# A nanobody against ribosome-binding factor A, mutant by mutant

The target was ribosome-binding factor A from Alphaproteobacteria: MARKTNAPGLPSQRQLRAGELIRHAVSDILAREDLRDPDLVGVIVTVGEVRCSPDLRHANIFVSPLGDDSEAGRGKLAEALNRAAGFLRGRLGREIDMKFTPQLHFIADKSYDEATAIDRLLADPRVRRDLDPE

The starting nanobody, numbered sequentially along its chain, was: QVQLVESGGGLVQAGGSLRLSCAASGFPIRKFWMYWYRQAPGKEREWVAAISSKGDDTEYADSVKGRFTISRDNAKNTVYLQMNSLKPEDTAVYYCYVLMRRDYWGQGTQVTVSA

A model of the two together, with the target as the first chain:
């Protein structure tokens, strides 16, 4: 009866290592590439967490613009990066040694925050903005 | 709190159809790819299908391609798996899955296909 220790909610070490590899590579690519999308011009992208699916075919890349913590600014950044996702995936494939280069999904950092939802249950009086998801 | 709740499983004869639902709460599915996995007794959990955040890209395991259809209704925060031409080898617990910062799984719904 060892199935409790194999709970399906825990990422594998391979998922975690792939996420870190991709985070570093994508950060480097974004720092040196001159992306012409108007929503990316002059925007410094902070790459937060990168999480891979169990099969390593998909990577969620959490991003935010430096100095702009508005929901609209975060959303515009993620949409612009997703328009460039194919190009960025191509660059990533040349920089990392993976059997399959994952598809990239850019997600606005803090557009949803799993940890913040838990912290609100622990009674932080400064969480009113988490009650207004739209 | 992120939750995924599957429903629609049951007992069906070979050749029959079932439609599974996955009701999500605590996050908007419109921002994420959504997935179905399954686990047959004594086997490892295996990927079945995936659907993009907007629903315009779908992917299927070879064993179910042409028989299963994944879909989503972002307004209802729900993902579906239409299973047609069911075979006994499709017998498994079916799990809804989403990748966010963590891996989130539902508790699963049993599908049993009798010969």
């Amino acid at each position: 009866m060892a199935r409790k220790t194999n709970a399906p909610g825990l990422p594998s070490q391979r998922q975690l290592r792939a996420g870190e590899l991709i985070r570093h590579a994508v950060s480097d690519i974004l720092a040196r590439e001159d992306l012409r999308d108007p929503d990316l011009v002059g925007v410094i992208v902070t790459v937060g967490e990168v999480r891979c699916s169990p099969d390593l075919r998909h990577a969620n890349i959490f991003v935010s613009p430096l100095g702009d913590d508005s929901e609209a600014g975060r959303g515009k950044l993620a949409e612009a990066l997703n328009r460039a996702a194919g190009f960025l995936r191509g660059r990533l494939g040349r920089e990392i040694d993976m059997k399959f280069t994952p598809q990239l999904h850019f997600i606005a950092d803090k557009s949803y925050d799993e940890a913040t939802a838990i912290d609100r249950l622990l009674a932080d009086p400064r969480v009113r903005r988490d009650l207004d998801p739209e | 709190q992120v939750q995924l709740v599957e429903s629609g499983g049951g007992l069906v004869q070979a050749g029959g159809s079932l439609r599974l639902s996955c009701a999500a709460s605590g996050f908007p599915i419109r921002k994420f790819w959504m997935y179905w996995y399954r686990q047959a007794p004594g086997k490892e959990r295996e990927w079945v299908a995936a659907i993009s955040s907007k629903g315009d890209d779908t992917e299927y395991a070879d064993s179910v391609k042409g028989r299963f259809t994944i879909s989503r209704d972002n307004a209802k925060n729900t993902v579906y798996l239409q299973m047609n031409s069911l075979k006994p080898e499709d017998t498994a617990v079916y799990y809804c899955y989403v990748l966010m910062r963590r891996d989130y799984w539902g508790q699963g719904t049993q599908v049993t296909v009798s010969a």

Every structure and effect that follows was predicted by a structural model and, however plausible, has not been verified by measurement.

## The CDR1 and CDR3 loops

Our first nanobody mutant carried glutamate in place of Gly26, in CDR1, and phenylalanine in place of Tyr104, in CDR3. The predicted effect was neutral. Position 26 lost its backbone hydrogen bond to the target's Tyr112, while the ring at 104 moved from the target's Glu114 to its Pro8. Apparently neither original contact was essential. The starting design remained the parent sequence, the best so far and the basis of the next mutant.

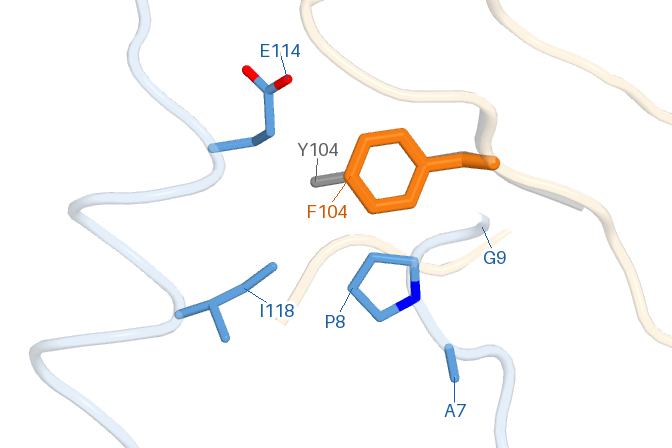
Phenylalanine in place of Tyr104 near target Pro8 and Glu114, with the old side chain gray, the new one orange and target residues blue. Each close-up shows one of several predicted models, with close polar atoms joined by dashes; a bond that most other predictions lack is treated as absent in the text.

Next came histidine in place of Gly26 and tyrosine in place of Phe32 in CDR1, with arginine in place of Tyr97 and leucine in place of Arg101 in CDR3. The predicted effect was strongly negative, and the nanobody could not be placed reliably on the target. Consider what Arg101 had been doing: it formed salt bridges with the target's Glu49 and Asp109 and lay against its Phe62. Leucine has no charge to offer those acids, a plausible cost, though it was only one of four substitutions.

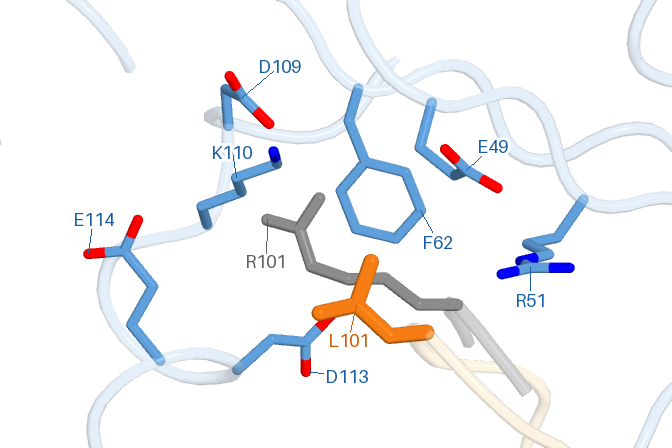
Leucine in place of Arg101, with target Glu49, Phe62 and Asp109.

The third mutant combined arginine in place of CDR1's Lys31 with aspartate in place of Tyr97, serine in place of Leu99 and glycine in place of Asp103, all three in CDR3. Its predicted effect was also strongly negative, with no trustworthy binding mode. Leu99 had nestled against target Arg51, Cys52, Ser53 and Asn60, a surface that a small, polar serine would probably cover poorly. The hydrogen bonds from Lys31 to target Ser111 and from Asp103 to target Gln15 were at stake too.

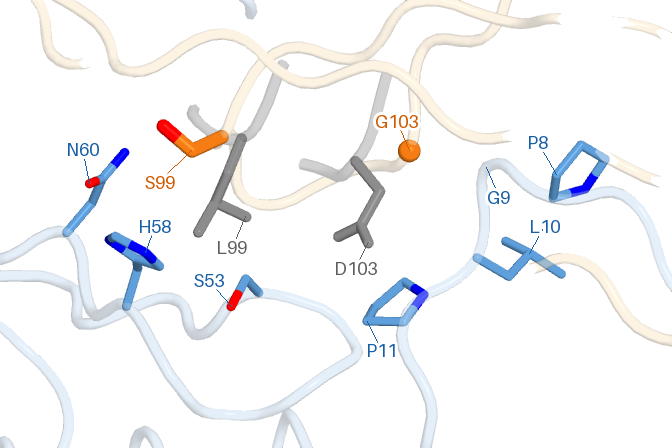
Serine in place of Leu99 and glycine in place of Asp103, overlaid on the parent's pose near target Gly9, Ser53 and Asn60.

Threonine in place of Gly26, paired with glutamate in place of Tyr97, had a large negative predicted effect. The modelled complex was again uncertain. Tyr97 had rested on the target's Pro54, and an aromatic ring generally suits proline's nonpolar face better than a carboxylate does. Since position 26 had already tolerated a change, suspicion fell on 97, although threonine was not tested separately.

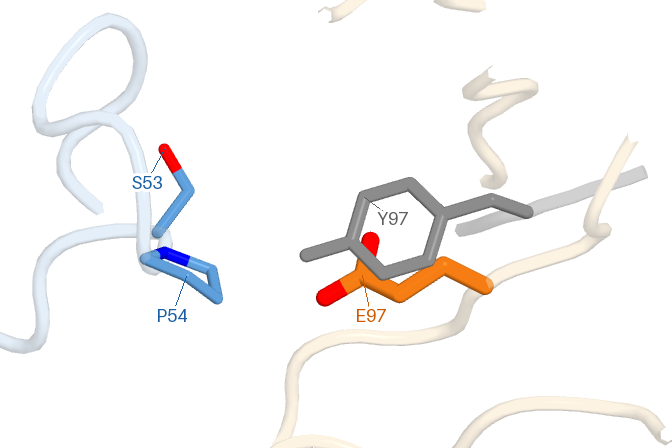
Glutamate in place of Tyr97, beside target Ser53 and Pro54.

Then we had serine in place of Phe27, aspartate in place of Phe32, asparagine in place of Tyr97 and phenylalanine in place of Arg101. Here the predicted effect was sharply negative, and no dependable complex emerged. The rings that had met target Tyr112, Ile107 and Pro54 all gave way to small polar groups, and the charge at 101 disappeared. Any of these losses could have mattered.

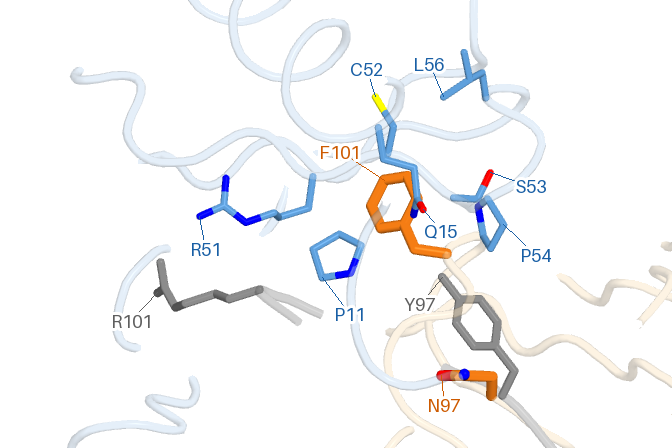
Phenylalanine in place of Arg101 and asparagine in place of Tyr97, overlaid on the parent's pose near target Arg51 and Pro54.

## The target's strands and N-terminal loop

The sixth mutant put tyrosine in place of Phe32 and glycine in place of Glu59, in CDR2. The predicted effect was strongly negative. Tyrosine kept the contact with the target's Ile107, but glycine could not replace glutamate's hydrogen bonds to the target's strand residues His58 and Gln103. That loss was the visible explanation, though the tyrosine may have contributed.

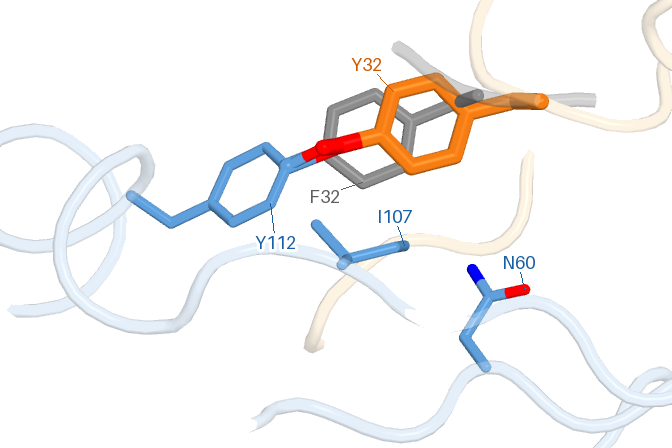
Tyrosine in place of Phe32, with target Asn60, Ile107 and Tyr112.

With asparagine in place of Asp103 and lysine in place of Tyr104, the predicted effect was negative. Asparagine kept the hydrogen bond to target Gln15 and added backbone contacts with Gly9 and Leu10 in the target's N-terminal loop. Lysine, however, found no lasting partner, whereas tyrosine had touched target Glu114. Perhaps losing the ring outweighed the gains next door.

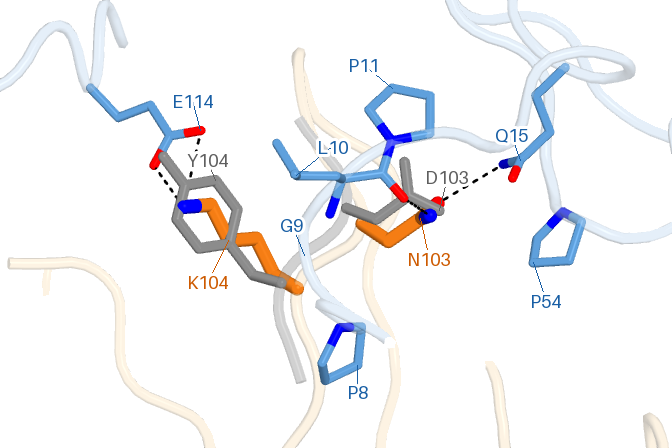
Asparagine in place of Asp103 and lysine in place of Tyr104, with target Gly9, Gln15 and Glu114.

Four CDR3 substitutions followed: aspartate in place of Tyr97, tyrosine in place of both Leu99 and Met100, and asparagine in place of Arg101. Their joint predicted effect was heavily negative. With no credible placement, we had only the old contacts to go on. This stretch had spanned the target from Pro54 across its strands to Tyr112, and so much change in size and charge probably spoiled the fit.

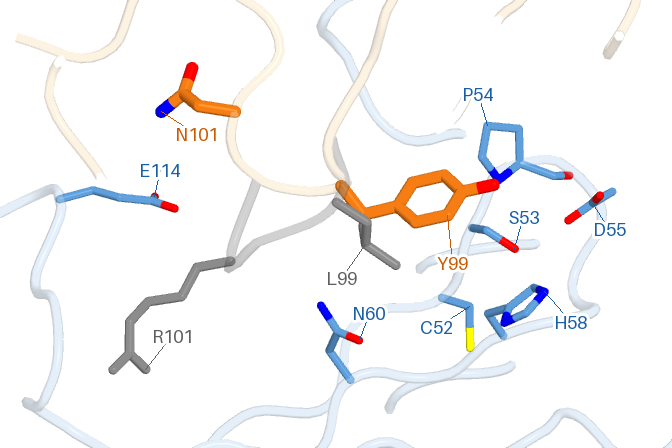
Tyrosine in place of Leu99 and asparagine in place of Arg101, overlaid on the parent's pose near target Cys52, Ser53 and Asn60.

The ninth mutant had lysine in place of Ser52, in CDR2, and glutamine in place of Asp103. The predicted effect was strongly positive. Serine had lacked a stable partner, but the longer lysine hydrogen-bonded to the target's Gln103. The nanobody's own Gln103 kept the bond to target Gln15, paired backbone to backbone with Gly9, bonded to the Leu10 backbone and leaned on Pro11. An amide can donate hydrogen bonds as well as accept them, which may suit that loop. Elsewhere, nanobody Phe32, Trp33 and Trp47 gained contacts with target Tyr112, Gln103 and His58, respectively. The credit could not be divided, and both substitutions entered the parent sequence.

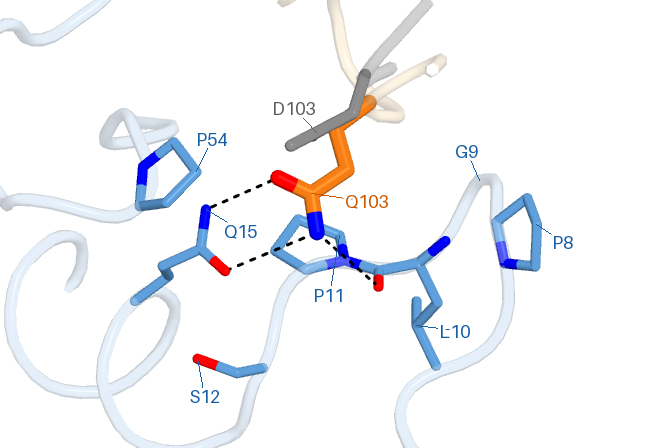
Glutamine in place of Asp103, with target Gly9, Leu10, Pro11 and Gln15.

## Around the target's His105 and Tyr112

On that background, tyrosine in place of Phe32 and leucine in place of Met100 gave a negative predicted effect. Both original residues had touched the target's Tyr112, and neither replacement did. Tyr32 retained only target Ile107, Leu100 merely grazed target Arg51, Asn60 and Phe62, and the nanobody shifted position. Looser packing around Tyr112 seemed a reasonable explanation.

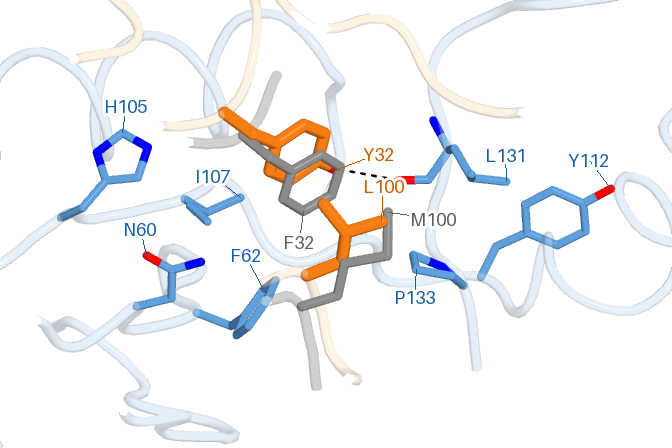
Leucine in place of Met100 and tyrosine in place of Phe32, with target Phe62, Ile107 and Tyr112.

Next were glutamate in place of Lys31 and aspartate in place of the nanobody's Gln103. The predicted effect came out negative. Lys31 had only brushed target His105 and Ser111, whereas glutamate made a salt bridge to target Lys110 and a hydrogen bond to Tyr112. But the shorter aspartate lost the target's Leu10 and Pro11, which may have cost more than the salt bridge returned.

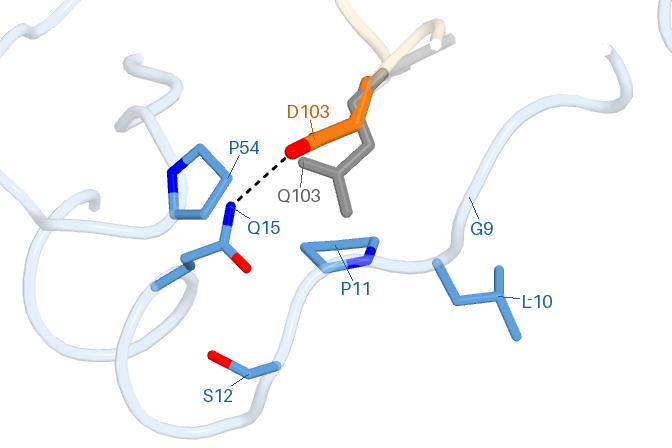
Aspartate in place of nanobody Gln103, with target Leu10, Pro11 and Gln15.

The twelfth mutant involved all three nanobody CDRs, with glutamate in place of Lys31, leucine in place of Phe32, proline in place of Ser53 and asparagine in place of Arg102. Together they had a positive predicted effect. Glu31 made a backbone hydrogen bond to the target's His105, and Pro53 rested against that histidine, where serine had hydrogen-bonded. Leu32 kept target Tyr112 but released Ile107, and position 102 moved from target Gly9 to Pro8.

Nanobody Tyr35 also gained a hydrogen bond to target His58, while Tyr37 and Lys52 lost theirs to target Asp55 and Gln103. A better fit around the histidines may have helped, but such mixed changes singled out no cause. All four substitutions were carried into the parent sequence.

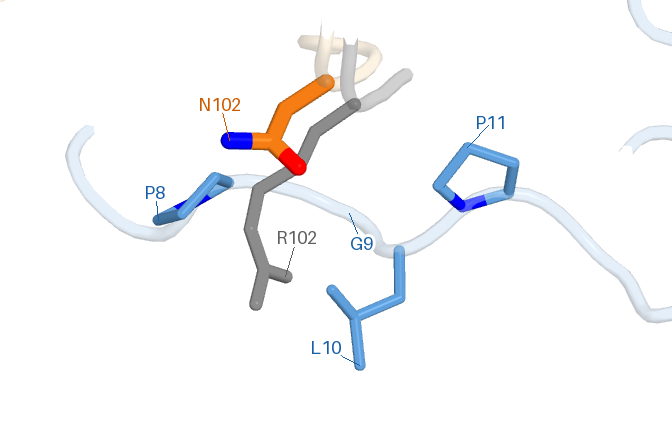
Asparagine in place of Arg102, beside target Pro8 and Gly9.

## CDR3 and its CDR1 neighbors

Tyrosine in place of Leu32 then came with glutamate in place of the nanobody's Gln103, and the predicted effect was strongly negative. Tyr32 met target Ile107 instead of Tyr112, and nanobody Pro28 and Met100 lost Tyr112 as well. Glutamate, whose charged side chain cannot donate a hydrogen bond, dropped the link to the target's Leu10 backbone. Either region could have accounted for the decline.

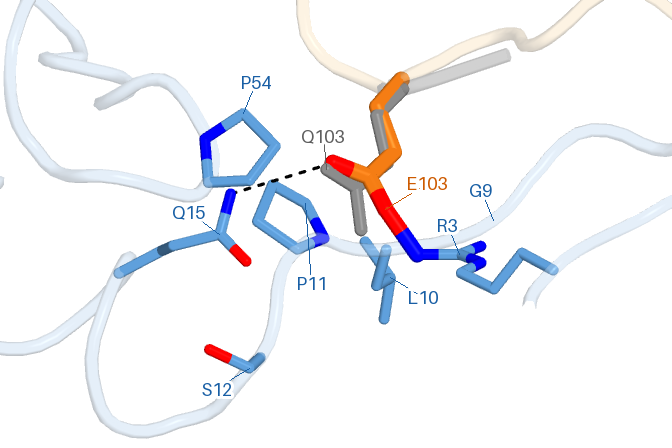
Glutamate in place of nanobody Gln103, with target Gly9, Leu10, Pro11 and Gln15.

Another mutant brought valine in place of Pro28, glutamate in place of Tyr97, tyrosine in place of Arg101 and tryptophan in place of Tyr104. The predicted effect was negative by a wide margin. The nanobody settled differently, and both new rings found partners, including target Asp119. Yet position 97 let go of target Pro54, the packing of positions 28 and 100 on target Tyr112 vanished, and so did Arg101's salt bridges to target Glu49, Asp109 and Asp113. The new contacts apparently could not make up for the old.

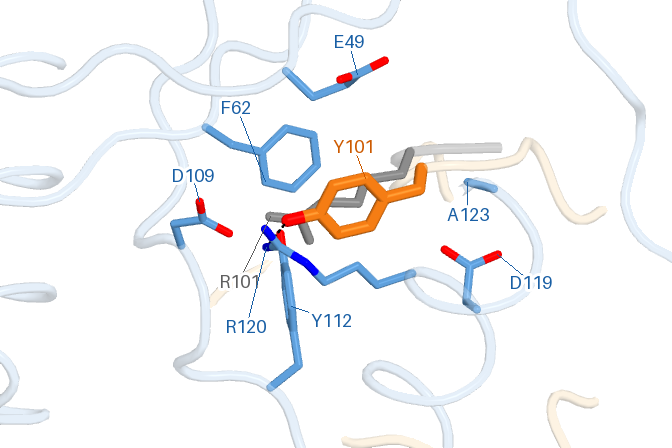
Tyrosine in place of Arg101, with target Glu49, Phe62, Asp109 and Asp119.

For tyrosine in place of Leu99 and threonine in place of the nanobody's Gln103, the predicted effect was strongly negative. The binding geometry was left unresolved. Tyrosine may have been too bulky for leucine's spot beside target Arg51 and Asn60, or threonine too short to reproduce glutamine's bonds to target Leu10 and Gln15.

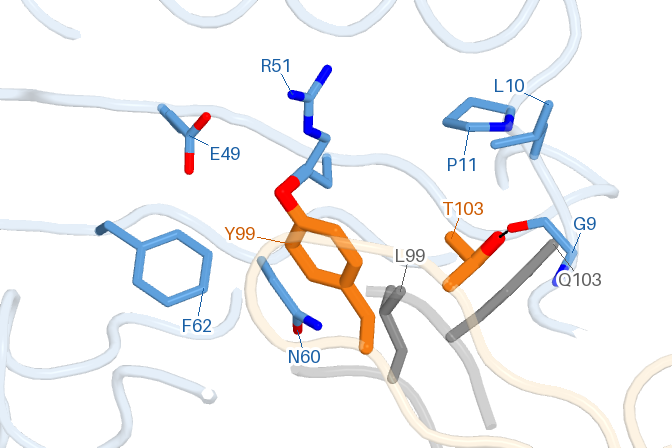
Tyrosine in place of Leu99 and threonine in place of nanobody Gln103, with target Leu10, Arg51 and Asn60.

Tyrosine in place of Leu32 returned, now with aspartate in place of the nanobody's Gln103. This pair had a negative predicted effect. Again positions 32 and 100 lost target Tyr112, and the bond to target Leu10 disappeared. Notice that only position 103 distinguished this mutant from the earlier glutamate version. Aspartate was the less costly acid, for reasons the contacts did not reveal.

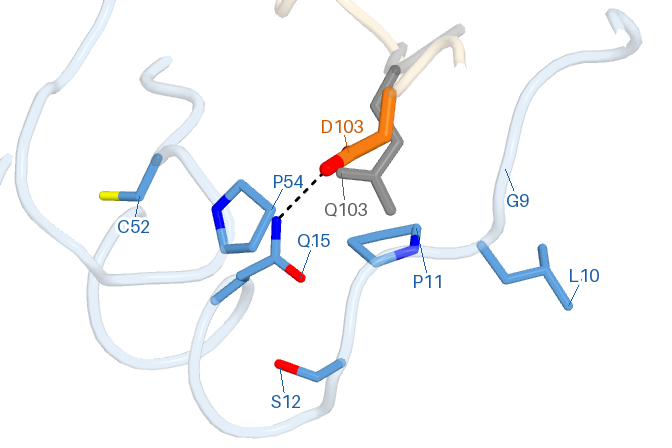
Aspartate in place of nanobody Gln103, with target Gly9, Leu10 and Gln15.

The seventeenth mutant carried threonine in place of Glu31, valine in place of Leu32, serine in place of Trp33 and threonine in place of the nanobody's Gln103. The predicted effect was strongly negative, and no convincing arrangement was found. Trp33's broad ring had covered the target's His58, Gln103 and His105, which serine could hardly do, though the other substitutions may have shared the blame.

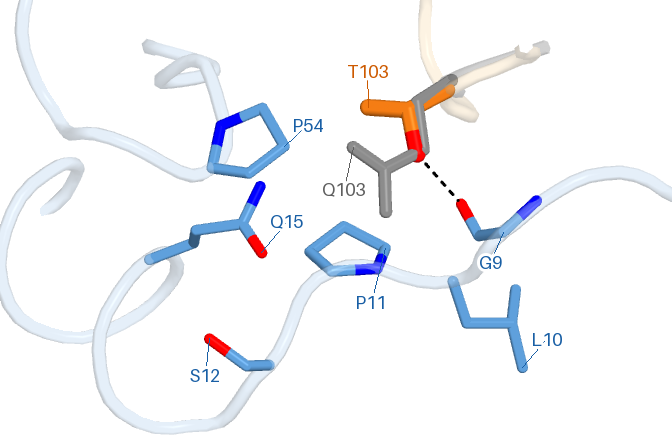
Threonine in place of nanobody Gln103, with target Gly9, Leu10, Pro11 and Gln15.

## The interface as a whole

The best design was the twelfth mutant, with a strongly positive predicted effect relative to the start. It had acquired Glu31, Leu32, Lys52, Pro53, Asn102 and Gln103.

Its sequence was: QVQLVESGGGLVQAGGSLRLSCAASGFPIRELWMYWYRQAPGKEREWVAAIKPKGDDTEYADSVKGRFTISRDNAKNTVYLQMNSLKPEDTAVYYCYVLMRNQYWGQGTQVTVSA

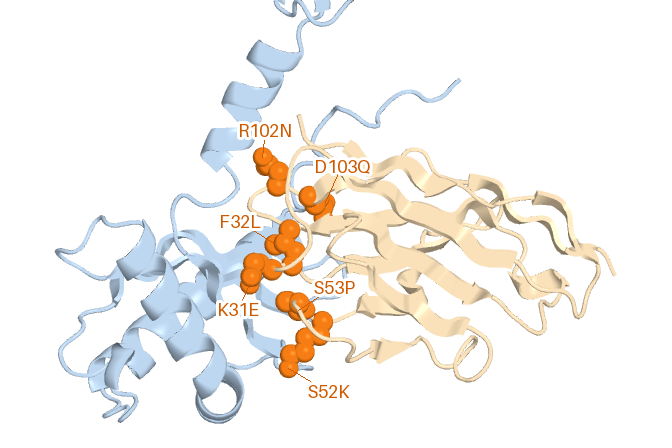
The final complex, with the target pale blue, the nanobody pale orange and side chains that differ from the start as orange spheres.

So what did this target want? In CDR3, the predictions favored an aromatic ring at 97 against target Pro54, leucine at 99 on the strands, and arginine at 101 among target Glu49, Asp109 and Asp113. At 103 they favored glutamine, a long, neutral amide reaching the target's N-terminal loop and Gln15.

They also favored nonpolar side chains at nanobody positions 27, 28, 32 and 100 around target Tyr112. Over the target's His58, Gln103 and His105, the preferred design set the rings of Trp33, Tyr35 and Pro53 and the hydrogen-bonding Glu59.

Substitutions always came in groups, so the warnings for individual positions remained inferences. The predictions disfavored mutants with charged or small polar residues at 97, serine or tyrosine at 99, an uncharged residue at 101, tyrosine at 32, or truncated side chains at 33 or 59, as well as those that traded glutamine at 103 for an acid or threonine.